Nanobody design against a DUF1320 domain-containing protein from Pseudomonadota

Target sequence: MPYATYADLIDAHDEQYIIQLSDDNKDGIADPAVIAKAIASADADINARISNRFAVPLNPVPALATSLSSLLAIGILYSRRGMDKPDAVKEDVKAAHALLDRIGEGKANWGEASSPTADSTSLDVRMTSQTRVFDRTSLKGF

Starting nanobody, numbered sequentially along the chain: QVQLVESGGGLVQPGRSLRLSCAASGYTISDRPLAWYRQAPGKQRELVASINSGGRTNYADSVKGRFTISRDNGKNTVYLQMNSLKPEDTAVYYCNVGLGLYWGQGTQVTVSS

Backbone model:
């Protein structure tokens, strides 16, 4: 079960470039098999980084996992063509890997159902709103 | 290192307009997806508007035709123009860059008669 779809990729990145990076048969359309393989490779990368703490594949798929799969898949599409990644893609792939490593180490979470309290705004804000009481509930406190 | 600073929020009467700004530093917004989210008291954070690296936009149904997301790459700033404001638009508005990688601190918008 993929974490992302083609629609998620084009919501993130210019479709013209996605087509350019994936149109192996030159019909002006992103090749579905190329796209599916890039997403599957992105999902495998995510799973490898988190599998010591989470059952993989993730179910339900967290929104952050969809976003990170999309970023990683876009990076994979550039790499398959041997093209230099734009600096933006390179930087965001690196940040995505760092966040996934933190999630796999228990230093960050998927952000599901967590919201900042009023006026909270950092990447780690959702994490800091959790208390020891929440941890007891998560451990089934018995 | 990466900072996103929202501004432009405030208290306004229904039917009025506000323009939110989110200035980025340490992170270039060109070629990146940008979004505005909002969170009302007691509700989950929801997507309001997004713009991808190529300029394609998406809007929540509740704001279509009233809100417009835009970017100024030269100022490294993303905007949300909010017209015809309603009390149900009252929320803290957050800018987001990198599909959840970076978030601003939030700016309060209150629409009250």
């Amino acid at each position: 079960m993929p974490y992302a779809t083609y629609a998620d990729l084009i919501d993130a990145h210019d479709e013209q470039y996605i087509i350019q990076l994936s149109d192996d048969n030159k019909d002006g359309i992103a090749d579905p098999a190329v796209i599916a393989k890039a997403i599957a490779s992105a999902d495998a990368d995510i799973n490898a980084r988190i599998s010591n703490r989470f059952a993989v594949p993730l179910n339900p798929v967290p929104a952050l996992a969809t976003s990170l799969s999309s970023l990683l898949a876009i990076g994979i599409l550039y790499s398959r063509r041997g093209m230099d990644k734009p600096d933006a893609v390179k930087e965001d792939v690196k940040a995505a890997h760092a966040l996934l490593d933190r999630i796999g180490e228990g230093k960050a979470n998927w952000g599901e159902a967590s919201s900042p309290t009023a006026d909270s705004t950092s990447l780690d804000v959702r994490m800091t709103s959790q208390t020891r009481v929440f941890d007891r509930t998560s451990l089934k406190g018995f | 290192q990466v900072q996103l600073v929202e501004s432009g929020g405030g208290l306004v009467q229904p039917g009025r307009s506000l323009r939110l700004s989110c200035a980025a530093s340490g992170y270039t917004i060109s070629d990146r997806p940008l979004a505005w989210y909002r969170q009302a008291p007691g509700k989950q954070r929801e997507l309001v508007a997004s713009i991808n690296s190529g300029g394609r936009t998406n809007y929540a149904d509740s704001v279509k035709g009233r809100f417009t997301i835009s970017r100024d790459n030269g100022k490294n700033t993303v905007y949300l123009q909010m017209n015809s404001l309603k009390p149900e638009d009252t929320a803290v508005y957050y800018c987001n860059v990198g599909l959840g990688l970076y978030w601003g601190q939030g700016t309060q918008v209150t629409v009250s008669s």

All structures and binding outcomes here are computer predictions, not measurements.

Round 1. The starting design is the first template, and the mutation is Arg32Tyr, in the binder's CDR1. Arg32 forms salt bridges with Glu91 and Asp92 on a target helix, hydrogen bonds to the backbone of Ala88, and rests against Ala88 and Asp92. Predicted affinity for the target, with the template as reference, decreases sharply. The variant cannot be placed reliably on the target, so there are no new contacts to read. Tyrosine is large and can donate a hydrogen bond, but it probably cannot replace a positive charge beside two carboxylates.

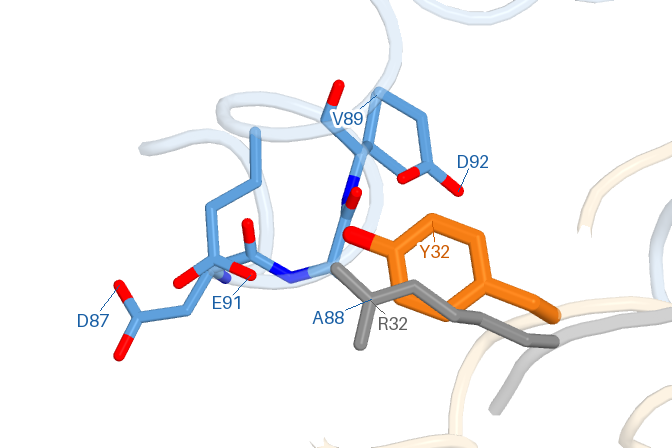
Arg32Tyr overlaid on the template's pose near target Ala88, Glu91 and Asp92, with the old side chain gray, the new one orange and target residues blue. Each close-up shows one of several predicted models, with close polar atoms joined by dashes; the discussion ignores those that don't recur across predictions.

Round 2. Arg32Gln puts a neutral amide in place of the arginine that reaches target Ala88, Glu91 and Asp92. The variant shows a large loss in predicted affinity, and its position on the target is uncertain. Glutamine is flexible and polar, but it is shorter than arginine and forms no salt bridges, which suggests that hydrogen bonding alone is not enough here.

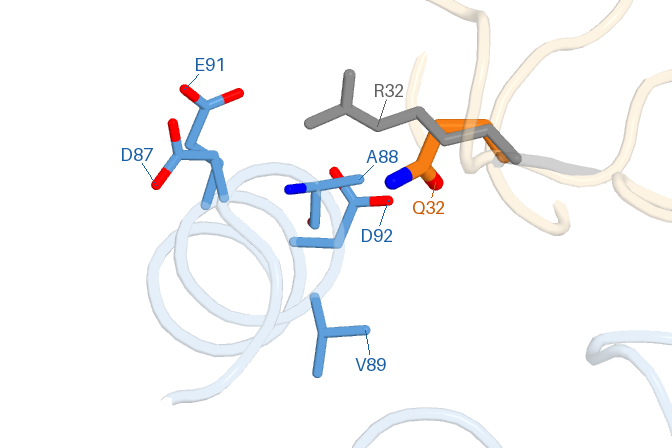
Arg32Gln overlaid on the template's pose, with target Ala88, Glu91 and Asp92.

Round 3. This round combines Asn52Ile in CDR2 with Leu101Arg in CDR3. Asn52 hydrogen bonds to the backbone of target Ile10 and lies against Asp11 and Ala12, while Leu101 contacts target Leu71, Asp92 and Ala95. For this variant, the modelled affinity declines steeply, and no dependable binding mode emerges. Isoleucine cannot make the side-chain hydrogen bond, and arginine brings a charge to a partly hydrophobic surface. Either could be responsible, and this round does not separate them.

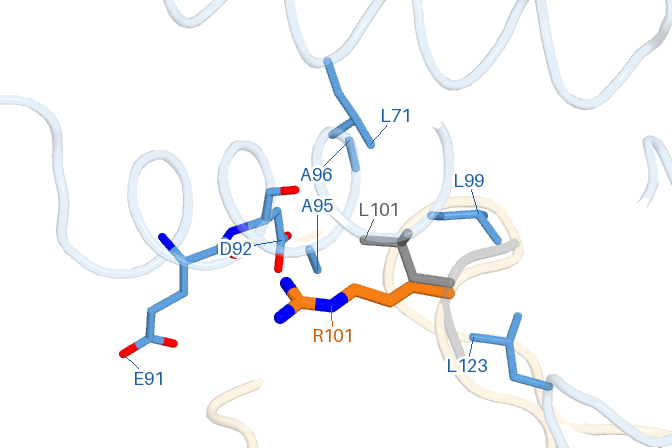
Leu101Arg overlaid on the template's pose, with target Leu71, Asp92 and Ala95 among the residues drawn.

Round 4. Arg32Ala trims the binder side chain that pairs with target Glu91 and Asp92 down to a methyl group. Computed affinity falls far below the template's, again without a trustworthy pose. Alanine is unlikely to clash with anything, so the simplest explanation for all three substitutions at this position is the loss of arginine's own interactions.

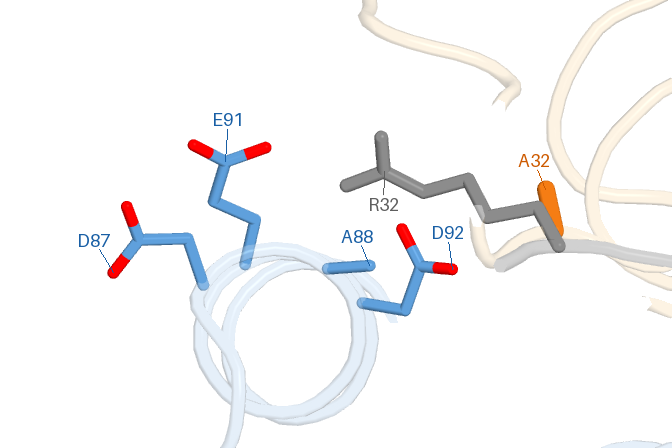
Arg32Ala overlaid on the template's pose beside target Ala88, Glu91 and Asp92.

Round 5. Arg32Val is paired with Gly98Phe in CDR3. Arg32 holds the salt bridges to target Glu91 and Asp92, whereas Gly98 only grazes target Leu71 and Asp92. The prediction is a large loss in affinity, with no well-defined complex. Removing the arginine could account for this, as it appears to in earlier rounds, so the effect of Phe98 cannot be judged.

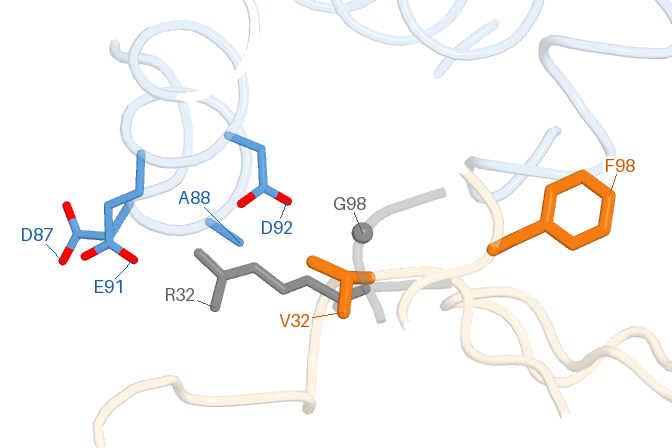
The Arg32Val, Gly98Phe variant overlaid on the template's pose near target Ala88, Glu91 and Asp92.

Round 6. Gly98Thr adds a small branched side chain where the binder's glycine makes only glancing contact with target Leu71 and Asp92. The predicted affinity declines. Thr98 does press against both residues, but the pose shifts: binder Tyr27 loses its packing against Asp92, and binder Leu101 loses Asp92 and Ala95. The added bulk seems to displace useful neighbors, and glycine's backbone freedom may also suit the loop. The starting design remains the template.

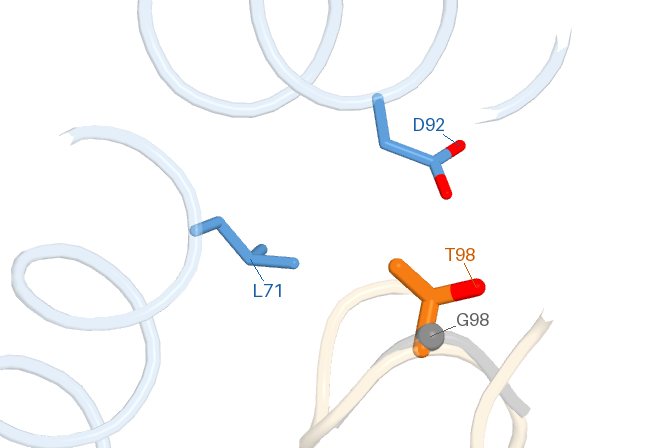
Gly98Thr with target Leu71 and Asp92.

Round 7. Pro33His changes a CDR1 proline that sits against target Ala12. Relative to the template, predicted affinity increases, and this variant becomes the new template. The binder settles into a shifted pose in which His33 only brushes target Asp11 and Ala12, so its direct contacts do not explain the gain. One possibility is that removing the rigid proline lets CDR1 adopt a more suitable shape.

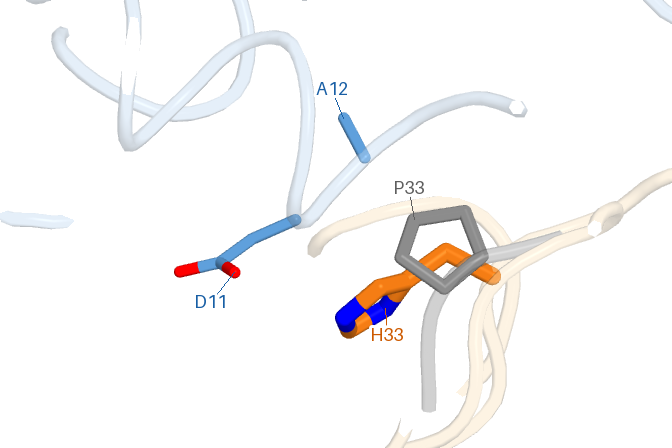
Pro33His with target Asp11 and Ala12.

Round 8. Asn52Ser shortens a CDR2 residue that, in the current template, hydrogen bonds to the backbone of target Ile10 and His13 and touches Asp11. The result is a large loss in modelled affinity. Ser52 keeps the contact with Asp11 but makes neither backbone bond. The pose moves, binder Asn58 loses its hydrogen bond to Asp11, and framework Arg45 picks up a contact with target Ser114. An asparagine amide can donate and accept hydrogen bonds through separate atoms, and serine's short hydroxyl probably cannot span the same backbone groups.

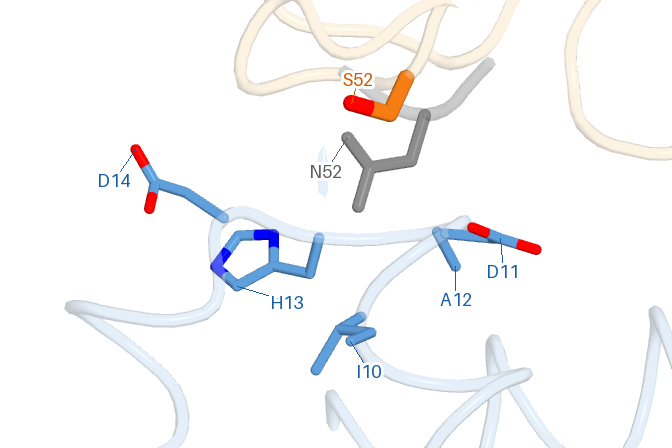
Asn52Ser with the target stretch from Ile10 to Asp14.

Round 9. Asp31Phe in CDR1 comes together with Asn58Lys in CDR2. Asp31 makes only marginal contact with target Ala88, and Asn58 hydrogen bonds to target Asp11. For this variant the predicted affinity improves, and both mutations enter the template. Phe31 nestles against target His13, Tyr17 and Pro86, while Lys58 lies along Asp11 and forms a salt bridge with it. In the shifted pose, binder Tyr27 and Asn52 give up their packing against Asp92 and Asp11, respectively. Ring packing, the new charge pair and the removal of a negative charge facing an acidic target could each help, but this round cannot assign the credit.

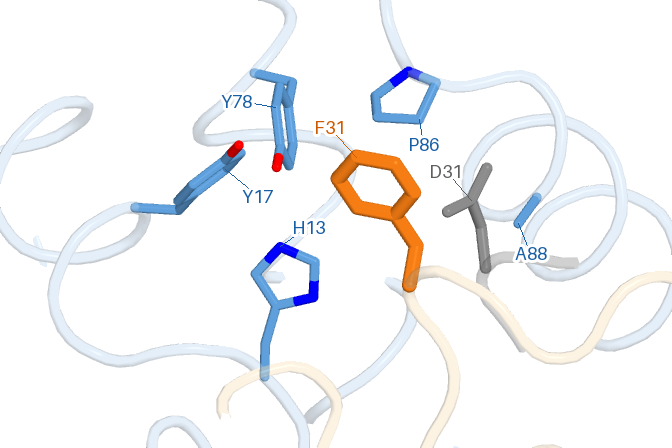
Asp31Phe with target His13, Tyr17, Tyr78, Pro86 and Ala88.

Round 10. Asn52Thr places a branched hydroxyl side chain where the binder's amide bonds to the backbone of target Ile10 and His13. Computed affinity drops sharply against the template. Thr52 touches Asp11 and makes neither bond. As the binder shifts, its Ser53 loses a hydrogen bond to the backbone of target Asp14, Phe31 comes away from Pro86, and Lys58 no longer packs against Asp11. As with serine, the likely problem is that a short hydroxyl cannot hold CDR2 in register.

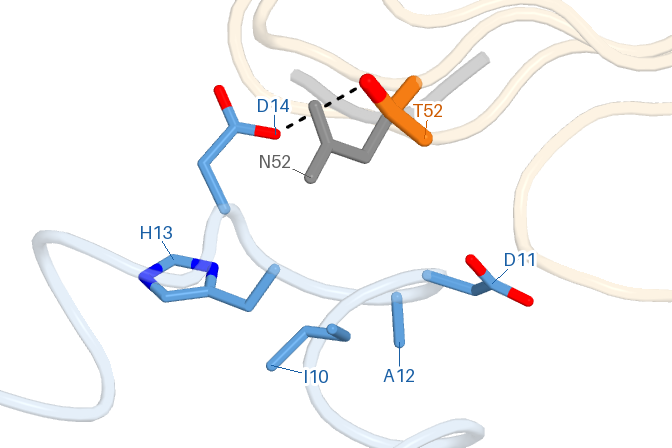
Asn52Thr with target Ile10, Asp11, Ala12, His13 and Asp14.

Round 11. Asn52Thr is now combined with Arg56Lys, also in CDR2. In the template, Asn52 bonds to the backbone of target Ile10 and His13, and Arg56 rests on Ile10 and forms a salt bridge with Asp11. The variant shows a large loss in predicted affinity. Lys56 keeps the salt bridge but not the Ile10 contact. In an altered pose, Thr52 touches Asp11, and both Thr52 and the backbone of binder Gly54 hydrogen bond to target Asp14, while binder Ser53 loses its bond to that residue's backbone. These new bonds apparently do not replace those of asparagine. Because Asn52Thr is very costly by itself, little can be concluded about Lys56.

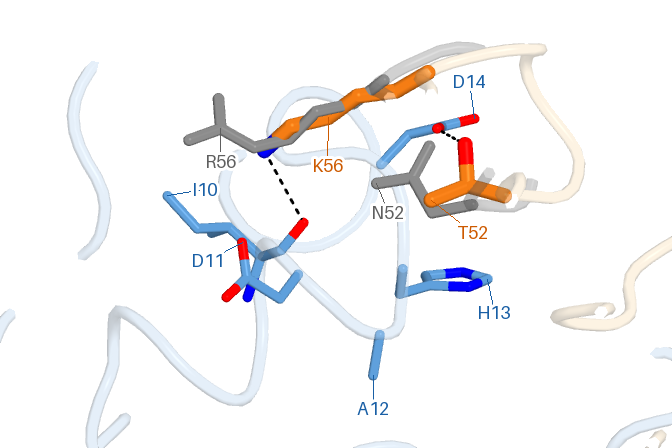
The Asn52Thr, Arg56Lys variant with target residues Ile10 to Asp14.

Round 12. Leu101Phe enlarges the CDR3 side chain that contacts target Leu71, Asp92 and Ala95. The modelled affinity declines. Phe101 keeps Leu71 and Ala95 and reaches target Leu68 and Ala96, but it loses Asp92 and the pose shifts. The surface is largely hydrophobic, so the likely issue is shape, with a flat, rigid ring fitting these helices less well than a branched leucine.

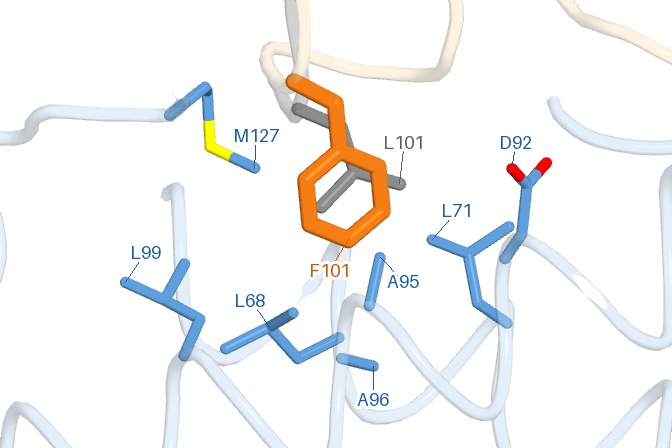
Leu101Phe with target Leu68, Leu71, Asp92, Ala95 and Ala96 among the residues drawn.

Round 13. Phe31Ser exchanges the CDR1 ring that lies against target His13, Tyr17 and Pro86 for a small polar group. Predicted affinity is essentially maintained, and the template keeps Phe31. Ser31 has no lasting contact with the target. The binder readjusts so that its Tyr27 packs against Asp92, Asn52 touches Ala12 and Ser53 makes a backbone-to-backbone hydrogen bond with Ala12, although Arg56 loses its salt bridge to Asp11. The ring therefore looks dispensable, perhaps because other contacts compensate. The gain in round 9 may owe more to Lys58 or to the removal of Asp31.

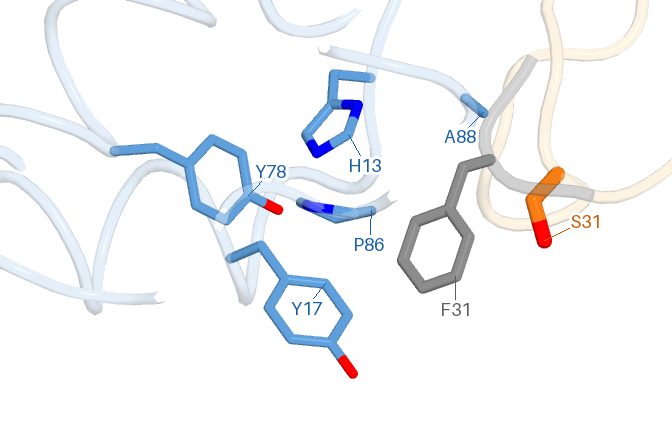
Phe31Ser with target His13, Tyr17, Tyr78, Pro86 and Ala88.

Round 14. Ser53Thr adds a methyl group to the CDR2 residue that hydrogen bonds to the backbone of target Asp14. The prediction is a gain in affinity, and the mutation joins the template. Thr53 keeps that bond and also hydrogen bonds to target His13 and packs against it. With the accompanying shift, binder Tyr27, Phe31 and Asn52 gain packing against Asp92, Ala88 and Ala12, respectively, while Arg32 loses its packing against Asp92 but keeps the salt bridge. Threonine probably helps by retaining the hydroxyl while filling a little more space.

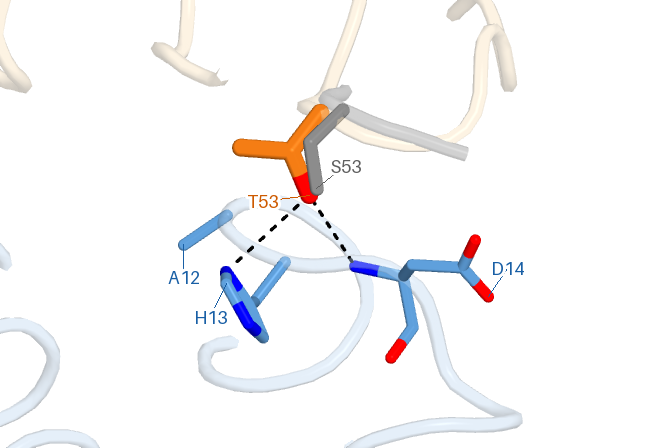
Ser53Thr with target Ala12, His13 and Asp14.

Round 15. Leu101Ala shrinks the CDR3 side chain that now contacts target Leu71, Asp92, Ala95 and Ala96. For this variant, the predicted affinity declines steeply. Ala101 makes no persistent contact and the pose changes. Binder Arg32 regains its packing against Asp92, but Tyr27 loses its own, and Phe31 leaves target His13 and Tyr17. Taken with Leu101Phe, this suggests that the site needs hydrophobic bulk of about leucine's size and shape.

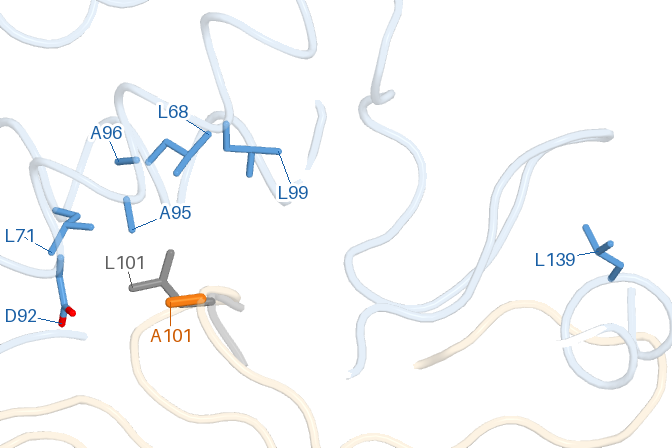
Leu101Ala with target Leu71, Asp92, Ala95 and Ala96 among the residues drawn.

The best design overall is the template from round 14, which carries Asp31Phe, Pro33His, Ser53Thr and Asn58Lys. Its interface is modelled with confidence, and its predicted affinity is far higher than that of the starting design.

Final sequence: QVQLVESGGGLVQPGRSLRLSCAASGYTISFRHLAWYRQAPGKQRELVASINTGGRTKYADSVKGRFTISRDNGKNTVYLQMNSLKPEDTAVYYCNVGLGLYWGQGTQVTVSS

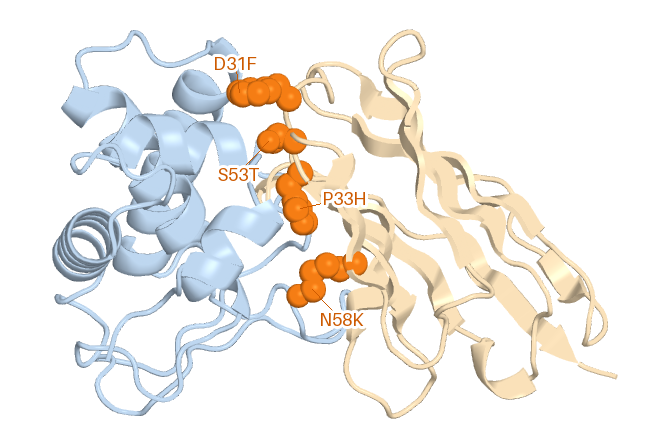
The whole final complex, with the target pale blue, the binder pale orange and the side chains that differ from the start as orange spheres.

The predictions favor a binder that engages three parts of this target. At the acidic helix bearing Glu91 and Asp92, they favor arginine at binder position 32, supported by the hydrogen bond from Tyr27 to Asp92. Along target Ile10 to Asp14, they favor the amide of binder Asn52 for backbone hydrogen bonds and Thr53 for contact with His13 and Asp14. Binder Arg56 and Lys58 both pair with Asp11 there, although neither was tested alone. On the hydrophobic surface around target Leu71, Ala95 and Ala96, they favor leucine at binder position 101, with the binder's untested Leu99 also covering Leu71 and Ala12.

Elsewhere on the binder, histidine is preferred to proline at position 33 for reasons the contacts leave open, and position 31 accepts phenylalanine or serine about equally. The predictions argue against neutral replacements for Arg32, short hydroxyl side chains at 52, alanine or phenylalanine at 101, and threonine in place of Gly98. New contacts are a poor guide by themselves, since several variants make them while giving up interactions that appear to matter more.